Q: The target is the anaerobic ribonucleoside-triphosphate reductase-activating protein from Acaryochloris.

Target sequence: MKTTQKIDPLLSLIAVPPGYLNVMGYWDASEENGPGCRAVVWLQGCHRHCSDCANPQSWSFELNELISIDRMFRTIVRNPKNEGVTFAGGEPFWQASALALLAKRLKAEGLNTMAYTGFTLERLLAPYAPAGSQALLDQLDLVVDASVCKTPVGCFL

Starting minibinder: NWRERFPELARKFLAKLLREAKKLAKEAKKKGKKFFFFYKIYLKNKKGKFLPFFTVFLFYFFRF

Predicted structure:
Amino acid sequence: MKTTQKIDPLLSLIAVPPGYLNVMGYWDASEENGPGCRAVVWLQGCHRHCSDCANPQSWSFELNELISIDRMFRTIVRNPKNEGVTFAGGEPFWQASALALLAKRLKAEGLNTMAYTGFTLERLLAPYAPAGSQALLDQLDLVVDASVCKTPVGCFL
Amino acid sequence: NWRERFPELARKFLAKLLREAKKLAKEAKKKGKKFFFFYKIYLKNKKGKFLPFFTVFLFYFFRF
Repeated sequence: MKTTQKIDPLLSLIAVPPGYLNVMGYWDASEENGPGCRAVVWLQGCHRHCSDCANPQSWSFELNELISIDRMFRTIVRNPKNEGVTFAGGEPFWQASALALLAKRLKAEGLNTMAYTGFTLERLLAPYAPAGSQALLDQLDLVVDASVCKTPVGCFL
Repeated sequence: NWRERFPELARKFLAKLLREAKKLAKEAKKKGKKFFFFYKIYLKNKKGKFLPFFTVFLFYFFRF
């Protein structure tokens, strides 16, 4: 029996166990998703449904693939071609607390860190930013904010 | 040592983003859609603060 349930972004974040990420996809050694050569982690769940989105399969907040932070860390560092990591997908900042822990470990290994976000940097610095946003920002070297979106004030690329 | 090369790598990445933004703007224009394209790239400085590295602003009106 197929069950459809509207999932509040906050409720979806509560459903992900501590130390885990809800992941849409992963790619090694990409030269197309940030500076140099890097791992790309596409996070599952996005509050925006931009008409020109490259990853509409990432919109749902339902569980796609649960991967522990430890396993994700090992997967990334195992490939020496990865100079850094890019967090993309849906909206990484809805999983900011978990990503901050992962990014901190990766930076300790000498990797650079980057995120695409549909939030503006100003919004992420505000008091009502997604939980963990400042912790994740503290661990990022590069941010691309306000990506292309169909809404007049939406995110861009 | 990626740290010394990072500004140059970021500039190359920016060039790719600009080409993609231009392509999307052309597609929106062909469809007669109002297009507003804006993103910022921020690099963290030595003090841990994000500073704008580059801002891409492309704005197209539908054709009259």

A: All structures and binding effects here are computed predictions, not measurements.

Q: I'm tempted to drop the candidate with binder swaps Leu9 to Gln, Phe37 to Ile, Phe38 to Leu and Lys40 to Arg. Would I miss a better binder?

A: Yes, it is predicted to bind better and becomes the current lead. Gln9 still rests against target Pro35 and Gly36 and adds a hydrogen bond to Glu83. Arg40, on the binder's first strand, keeps its backbone bond to target Asp145 and gains salt bridges with Glu122 and Asp145. These polar gains may outweigh position 37 losing target Val148.

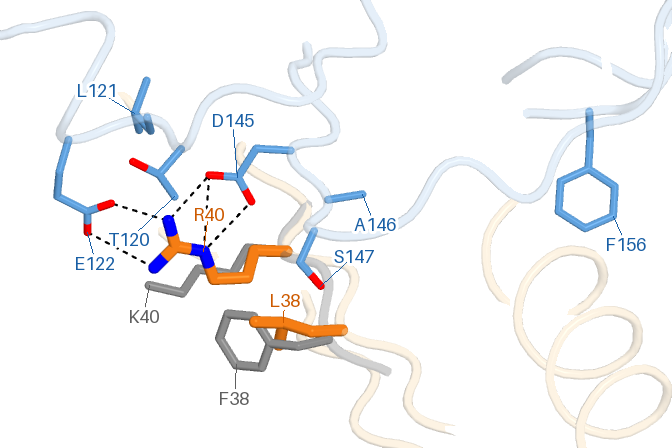
Binder Lys40 to Arg and Phe38 to Leu, old side chains gray and new orange, with target residues including Glu122, Asp145 and Ser147 in blue. These views use one predicted model apiece and draw its polar contacts as dashes; the text follows the consensus of the predictions, so the two can differ.

Q: Give me a call on Arg5 to His, Glu20 to Asp, Ile37 to His and Lys44 to Arg: keep, cut, or indifferent?

A: Cut; predicted binding worsens. His5 loses the salt bridge to target Glu83. Arg44 loses lysine's hydrogen bonds to the target backbone at Leu137, Asp138 and Leu140, where a compact ammonium group may fit better than a broad guanidinium. His37 reaches target Val148, apparently without compensating.

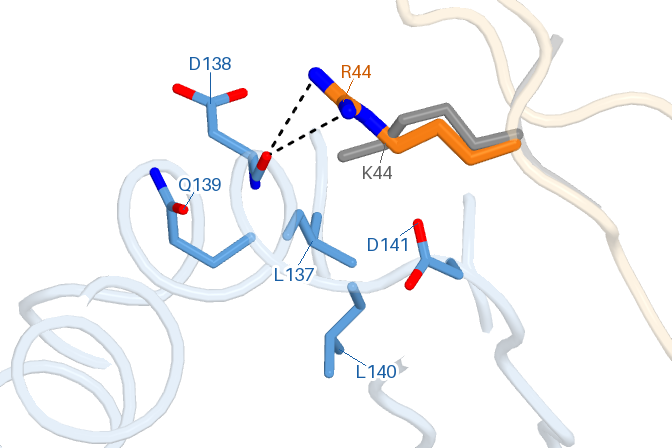
Binder Lys44 to Arg, with target Leu137 through Asp141.

Q: After Ala10 to Val and Leu38 to Met, how well does this binder bind?

A: Better, the predictions say, so this is now the current lead. On the binder's helix, Ala10 only grazes target Pro35, whereas the larger valine sits against it, plausibly filling a hydrophobic gap. Position 38 stays peripheral, and binder Ile37 picks up target Val148.

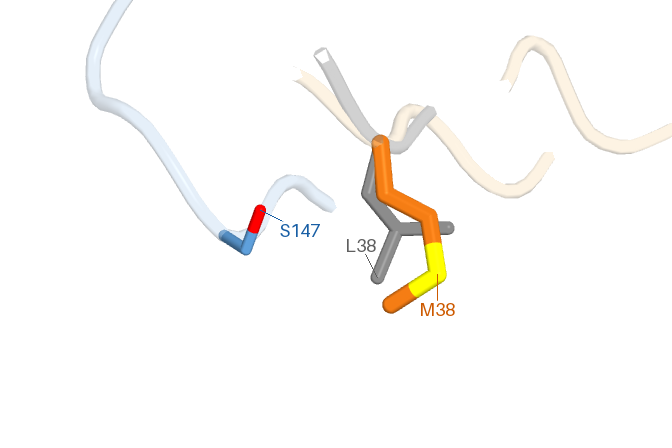
Binder Leu38 to Met, with target Ser147.

Q: Will the target be bound less tightly after Lys34 to Gly and Ile41 to Val?

A: No, more tightly in the model, and both swaps carry forward. Loop position 34 has no lasting target contact either way, Val41 meets target Leu142 as isoleucine does, and binder Ile37 loses target Val148. The contacts don't explain the gain.

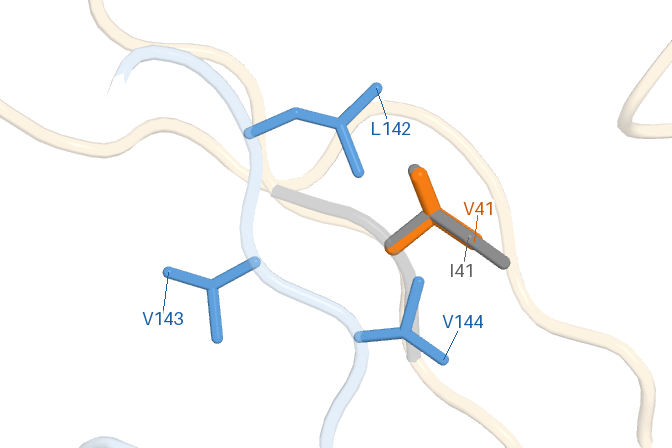
Binder Ile41 to Val, with target Leu142, Val143 and Val144.

Q: Would skipping Trp2 to Met with Tyr39 to Phe mean missing a better binder?

A: No, drop it; computed binding declines. Trp2 lies against target Asn112 and Asp141, while methionine finds no stable contact, suggesting that the broad ring matters. Position 39 also shifts from target Ala146 to Val144, so the blame may be shared.

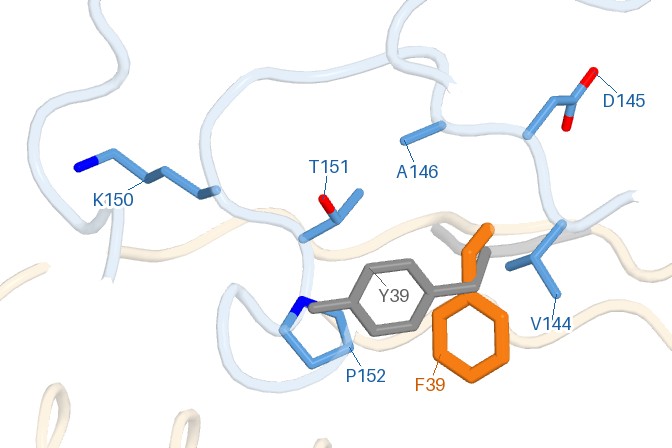
Binder Tyr39 to Phe, with target Val144, Asp145 and Ala146.

Q: Keep, cut, or indifferent on Val10 to Ala with Lys44 to Met?

A: Cut; binding is expected to weaken. Alanine gives up most of the contact with target Pro35. Met44 keeps the backbone pairing with target Asp141, but its side chain cannot donate lysine's hydrogen bonds. Either loss could matter.

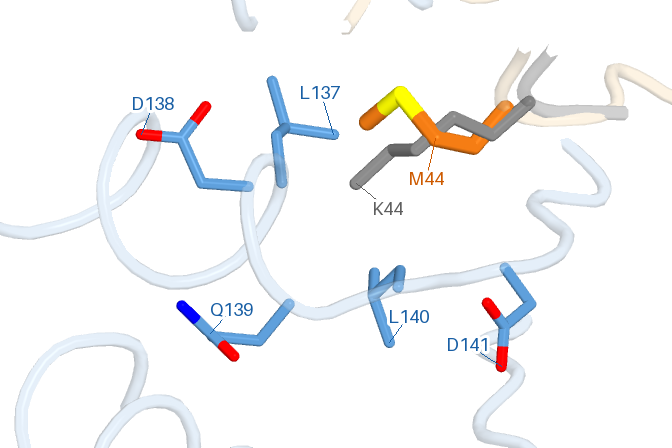
Binder Lys44 to Met, with target Leu137 through Asp141.

Q: How well does it bind after Phe13 to Tyr, Ile37 to Leu, Met38 to Leu and Leu43 to Phe?

A: Far less well than the current lead, by prediction. Phe13 occupies a largely hydrophobic patch formed by target Gly34, Pro35, Met114, Tyr116 and Val144. Tyrosine gains a hydrogen bond to Tyr116 but loses Val144, and binder Phe6 loses target Leu142. Burying a hydroxyl, or adding bulk at 43, may cost more than Leu37 and Leu38 gain at target Val153, Ser147 and Val148.

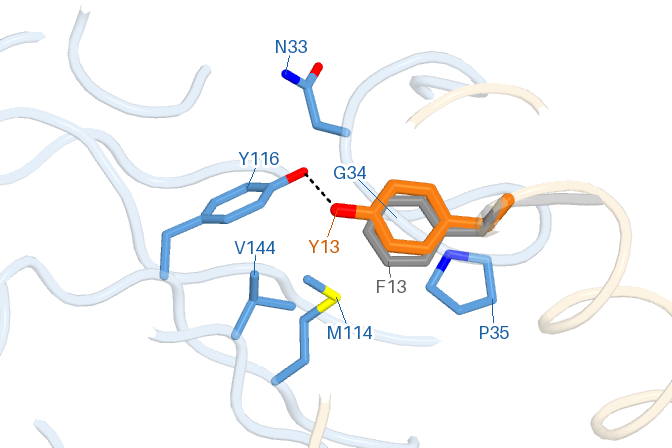
Binder Phe13 to Tyr, with target Pro35, Met114, Tyr116 and Val144.

Q: Is the target held less tightly after Phe13 to Met, Leu17 to Lys, Leu43 to Asn and Phe50 to Leu?

A: Yes, less tightly in the model. Met13 trades target Tyr116 and Val144 for Leu142, though Lys17 now reaches Tyr116. Leu50 trades target Leu140 and Leu142 for Leu121, and Asn43 sets a polar side chain against Leu142. Together they probably cover this greasy surface less well.

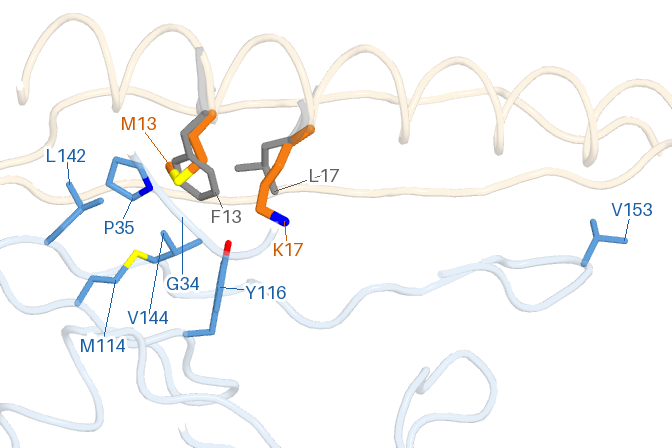
Binder Phe13 to Met and Leu17 to Lys, with target Pro35, Met114, Tyr116 and Leu142.

Q: If I drop the candidate with Gln9 to Phe, Lys16 to Ala, Leu24 to Ile and Arg40 to Gln, do I miss a better binder?

A: No, predicted binding declines. Phe9 cannot hydrogen-bond to target Glu83, Ala16 loses the salt bridge to Glu32, and Gln40 loses those to Glu122 and Asp145. Ile24 gains target Val153. The lost polar contacts may contribute, but their effects can't be separated.

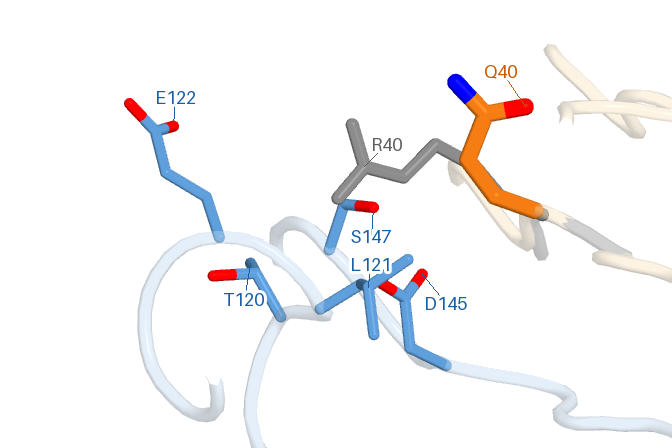
Binder Arg40 to Gln, with target Glu122 and Asp145.

Q: What's your call on Trp2 to Lys with Leu24 to Lys?

A: Cut; modelled binding worsens. Lys2 only skims the target, giving up tryptophan's contacts with Asn112 and Asp141, and binder Phe6 loses target Leu142. Position 24 has no stable target contact before or after, so the missing ring is the likelier cause.

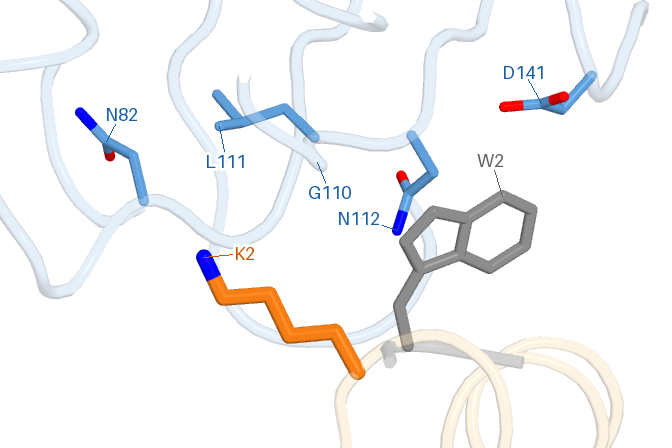
Binder Trp2 to Lys, with target Gly110, Asn112 and Asp141.

Q: After Lys16 to Tyr, Glu20 to Tyr, Leu43 to Phe and Lys44 to Arg, how well does it bind?

A: Probably less well, going by the prediction. Tyr16 touches target Glu32 without a salt bridge, and Tyr20 reaches Phe156. Arg44 gains a salt bridge with target Asp141, but loses the backbone bonds at Leu137 and Asp138 and approaches target Lys107, whose like charge may repel it.

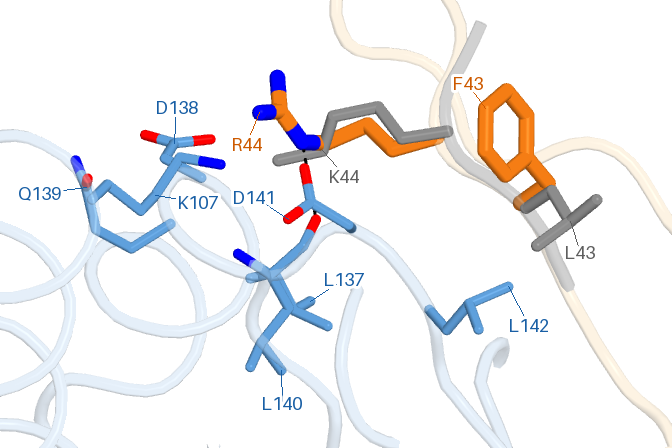
Binder Lys44 to Arg and Leu43 to Phe, with target Lys107, Asp138, Asp141 and Leu142.

Q: Will binding be looser after Arg5 to Ala, Phe6 to Leu, Leu24 to Phe and Tyr42 to Phe?

A: Yes, it is computed to be looser. Ala5 loses target Glu83, and Leu6 no longer reaches Pro35, Asn112 or Leu142. Binder Phe13 also loses target Met114, suggesting a less well seated helix, although Phe24 gains Asp52. Phe42 preserves tyrosine's contacts.

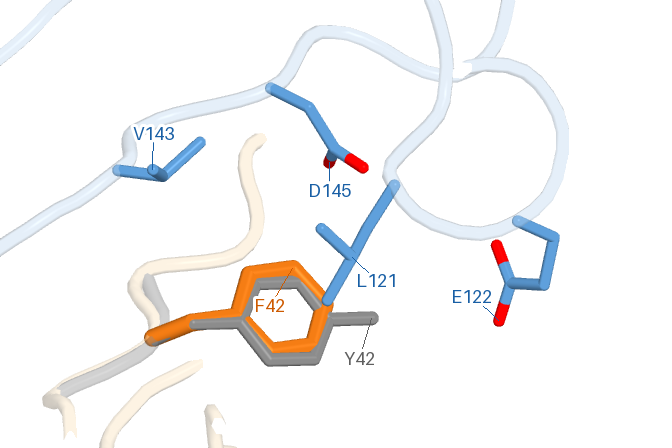
Binder Tyr42 to Phe, with target Leu121 and Val143.

Q: Would dropping Arg5 to Lys, Lys16 to Ser, Arg40 to Tyr and Phe50 to Leu cost me a better binder?

A: No, it is predicted to bind about the same, and the current lead stays. The salt bridges at 5, 16 and 40 vanish, and Leu50 loses target Leu140 and Leu142. New contacts may compensate, including binder Phe13 with target Leu142 and binder Leu24 with target Val153. Those salt bridges therefore don't appear essential.

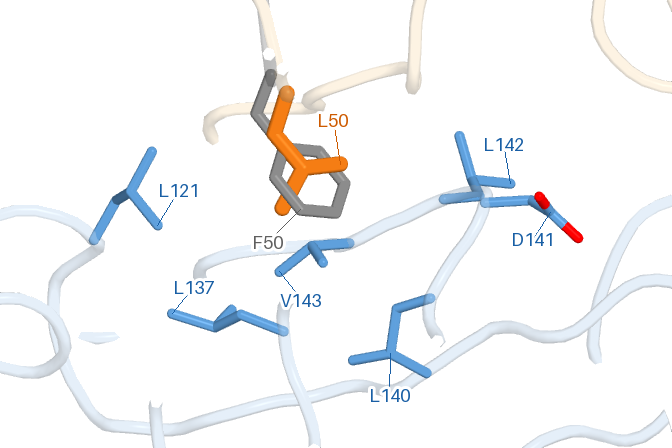
Binder Phe50 to Leu, with target Leu137, Leu140, Leu142 and Val143.

Q: Keep, cut, or indifferent on Trp2 to Tyr, Phe13 to Leu, Met38 to Gln and Arg40 to Ser?

A: Cut; predicted binding is much worse. Leu13 all but leaves the hydrophobic patch, Tyr2 keeps target Asn112 but loses Asp141, and Gln38 eases off Ser147. The salt bridges from binder positions 16 and 40 also go. Since the previous candidate tolerates losing those, the smaller side chains at 2 and 13 are stronger suspects.

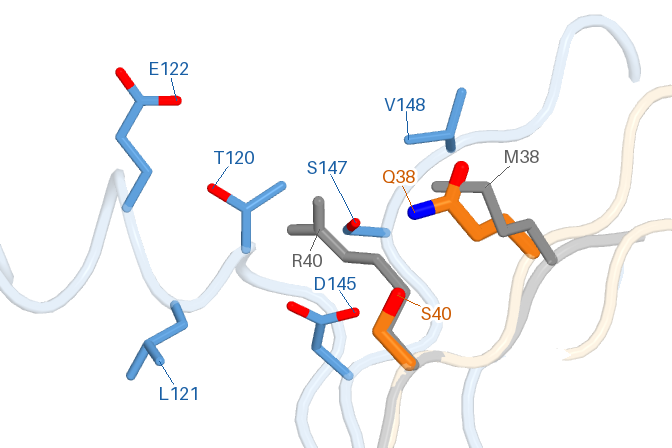
Binder Arg40 to Ser and Met38 to Gln, with target Glu122, Asp145 and Ser147.

Q: How does binding fare after Lys26 to Glu, Tyr42 to Phe, Lys46 to Gln and Pro52 to Leu?

A: It is expected to improve, making this the current lead. The contacts don't show why: Phe42 keeps target Leu121 and the backbone bond to Val143, and the other positions have no stable target contact. Replacing proline may steady the binder's second strand, and removing lysines may ease repulsion within a very positive binder.

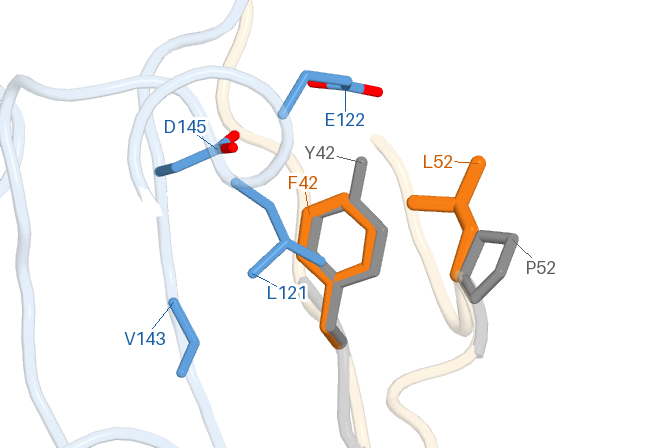
Binder Tyr42 to Phe and Pro52 to Leu, with target Leu121 and Val143.

Q: Will the target be bound less tightly after Lys16 to Arg and Tyr39 to Lys?

A: No, about equally tightly in the model, so the current lead stays. Arg16 preserves the salt bridge to target Glu32 and the hydrogen bond to Glu31's backbone. Lys39 gives up target Val153, with no evident net cost to the pair.

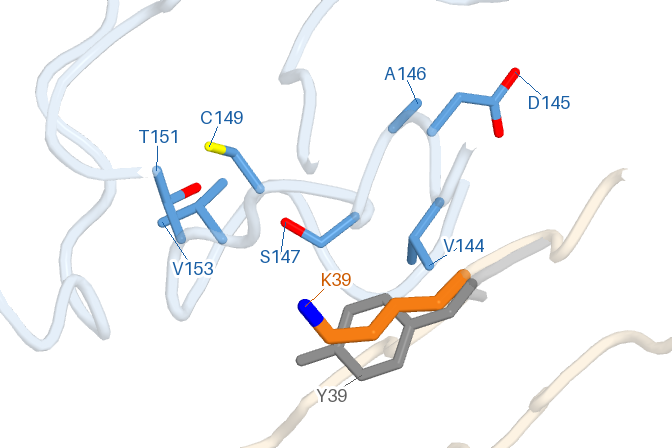
Binder Tyr39 to Lys, with target Val144, Ala146 and Val153.

Q: Which design comes out best overall?

A: The one from the fifteenth candidate, predicted to bind far better than the start, with a confidently modelled interface. Its new residues are Gln9, Val10, Glu26, Gly34, Ile37, Met38, Arg40, Val41, Phe42, Gln46 and Leu52.

Final sequence: NWRERFPEQVRKFLAKLLREAKKLAEEAKKKGKGFFIMYRVFLKNQKGKFLLFFTVFLFYFFRF

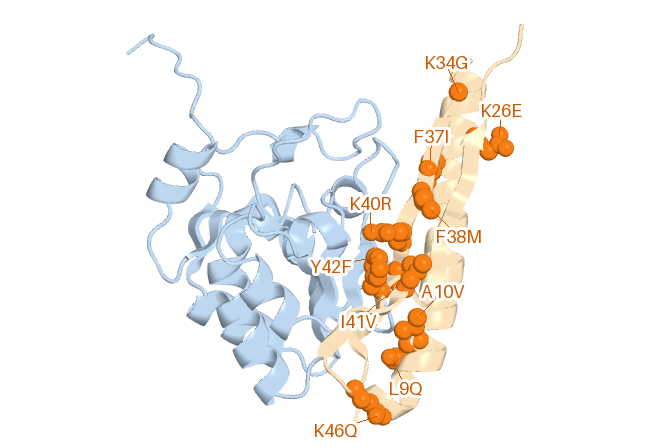
The final complex, target pale blue and binder pale orange, with side chains that differ from the start as orange spheres.

Q: What does this target want from a binder?

A: The predictions favor a helix bearing large aromatic side chains: Trp2 against target Asn112 and Asp141, Phe6 against Pro35, Asn112 and Leu142, and Phe13 in the patch around Met114 and Tyr116. Beside it, binder strand positions 40, 42 and 44 pair with the target backbone at Asp145, Val143 and Asp141, while binder Lys44 donates side-chain hydrogen bonds to nearby target carbonyls. Hydrophobic residues at binder positions 41, 42, 43 and 50 cover the surface around target Leu121 and Leu142.

Binder Gln9, Val10 and Arg40 arrive in improved candidates, though the salt bridges at 5, 16 and 40 look replaceable. The predictions favor leaving binder Trp2, Phe6, Phe13, Leu43 and Lys44 alone, avoiding even similar replacements such as tyrosine at 13 or arginine at 44. Every candidate combines swaps, so these preferences for single positions remain inferences.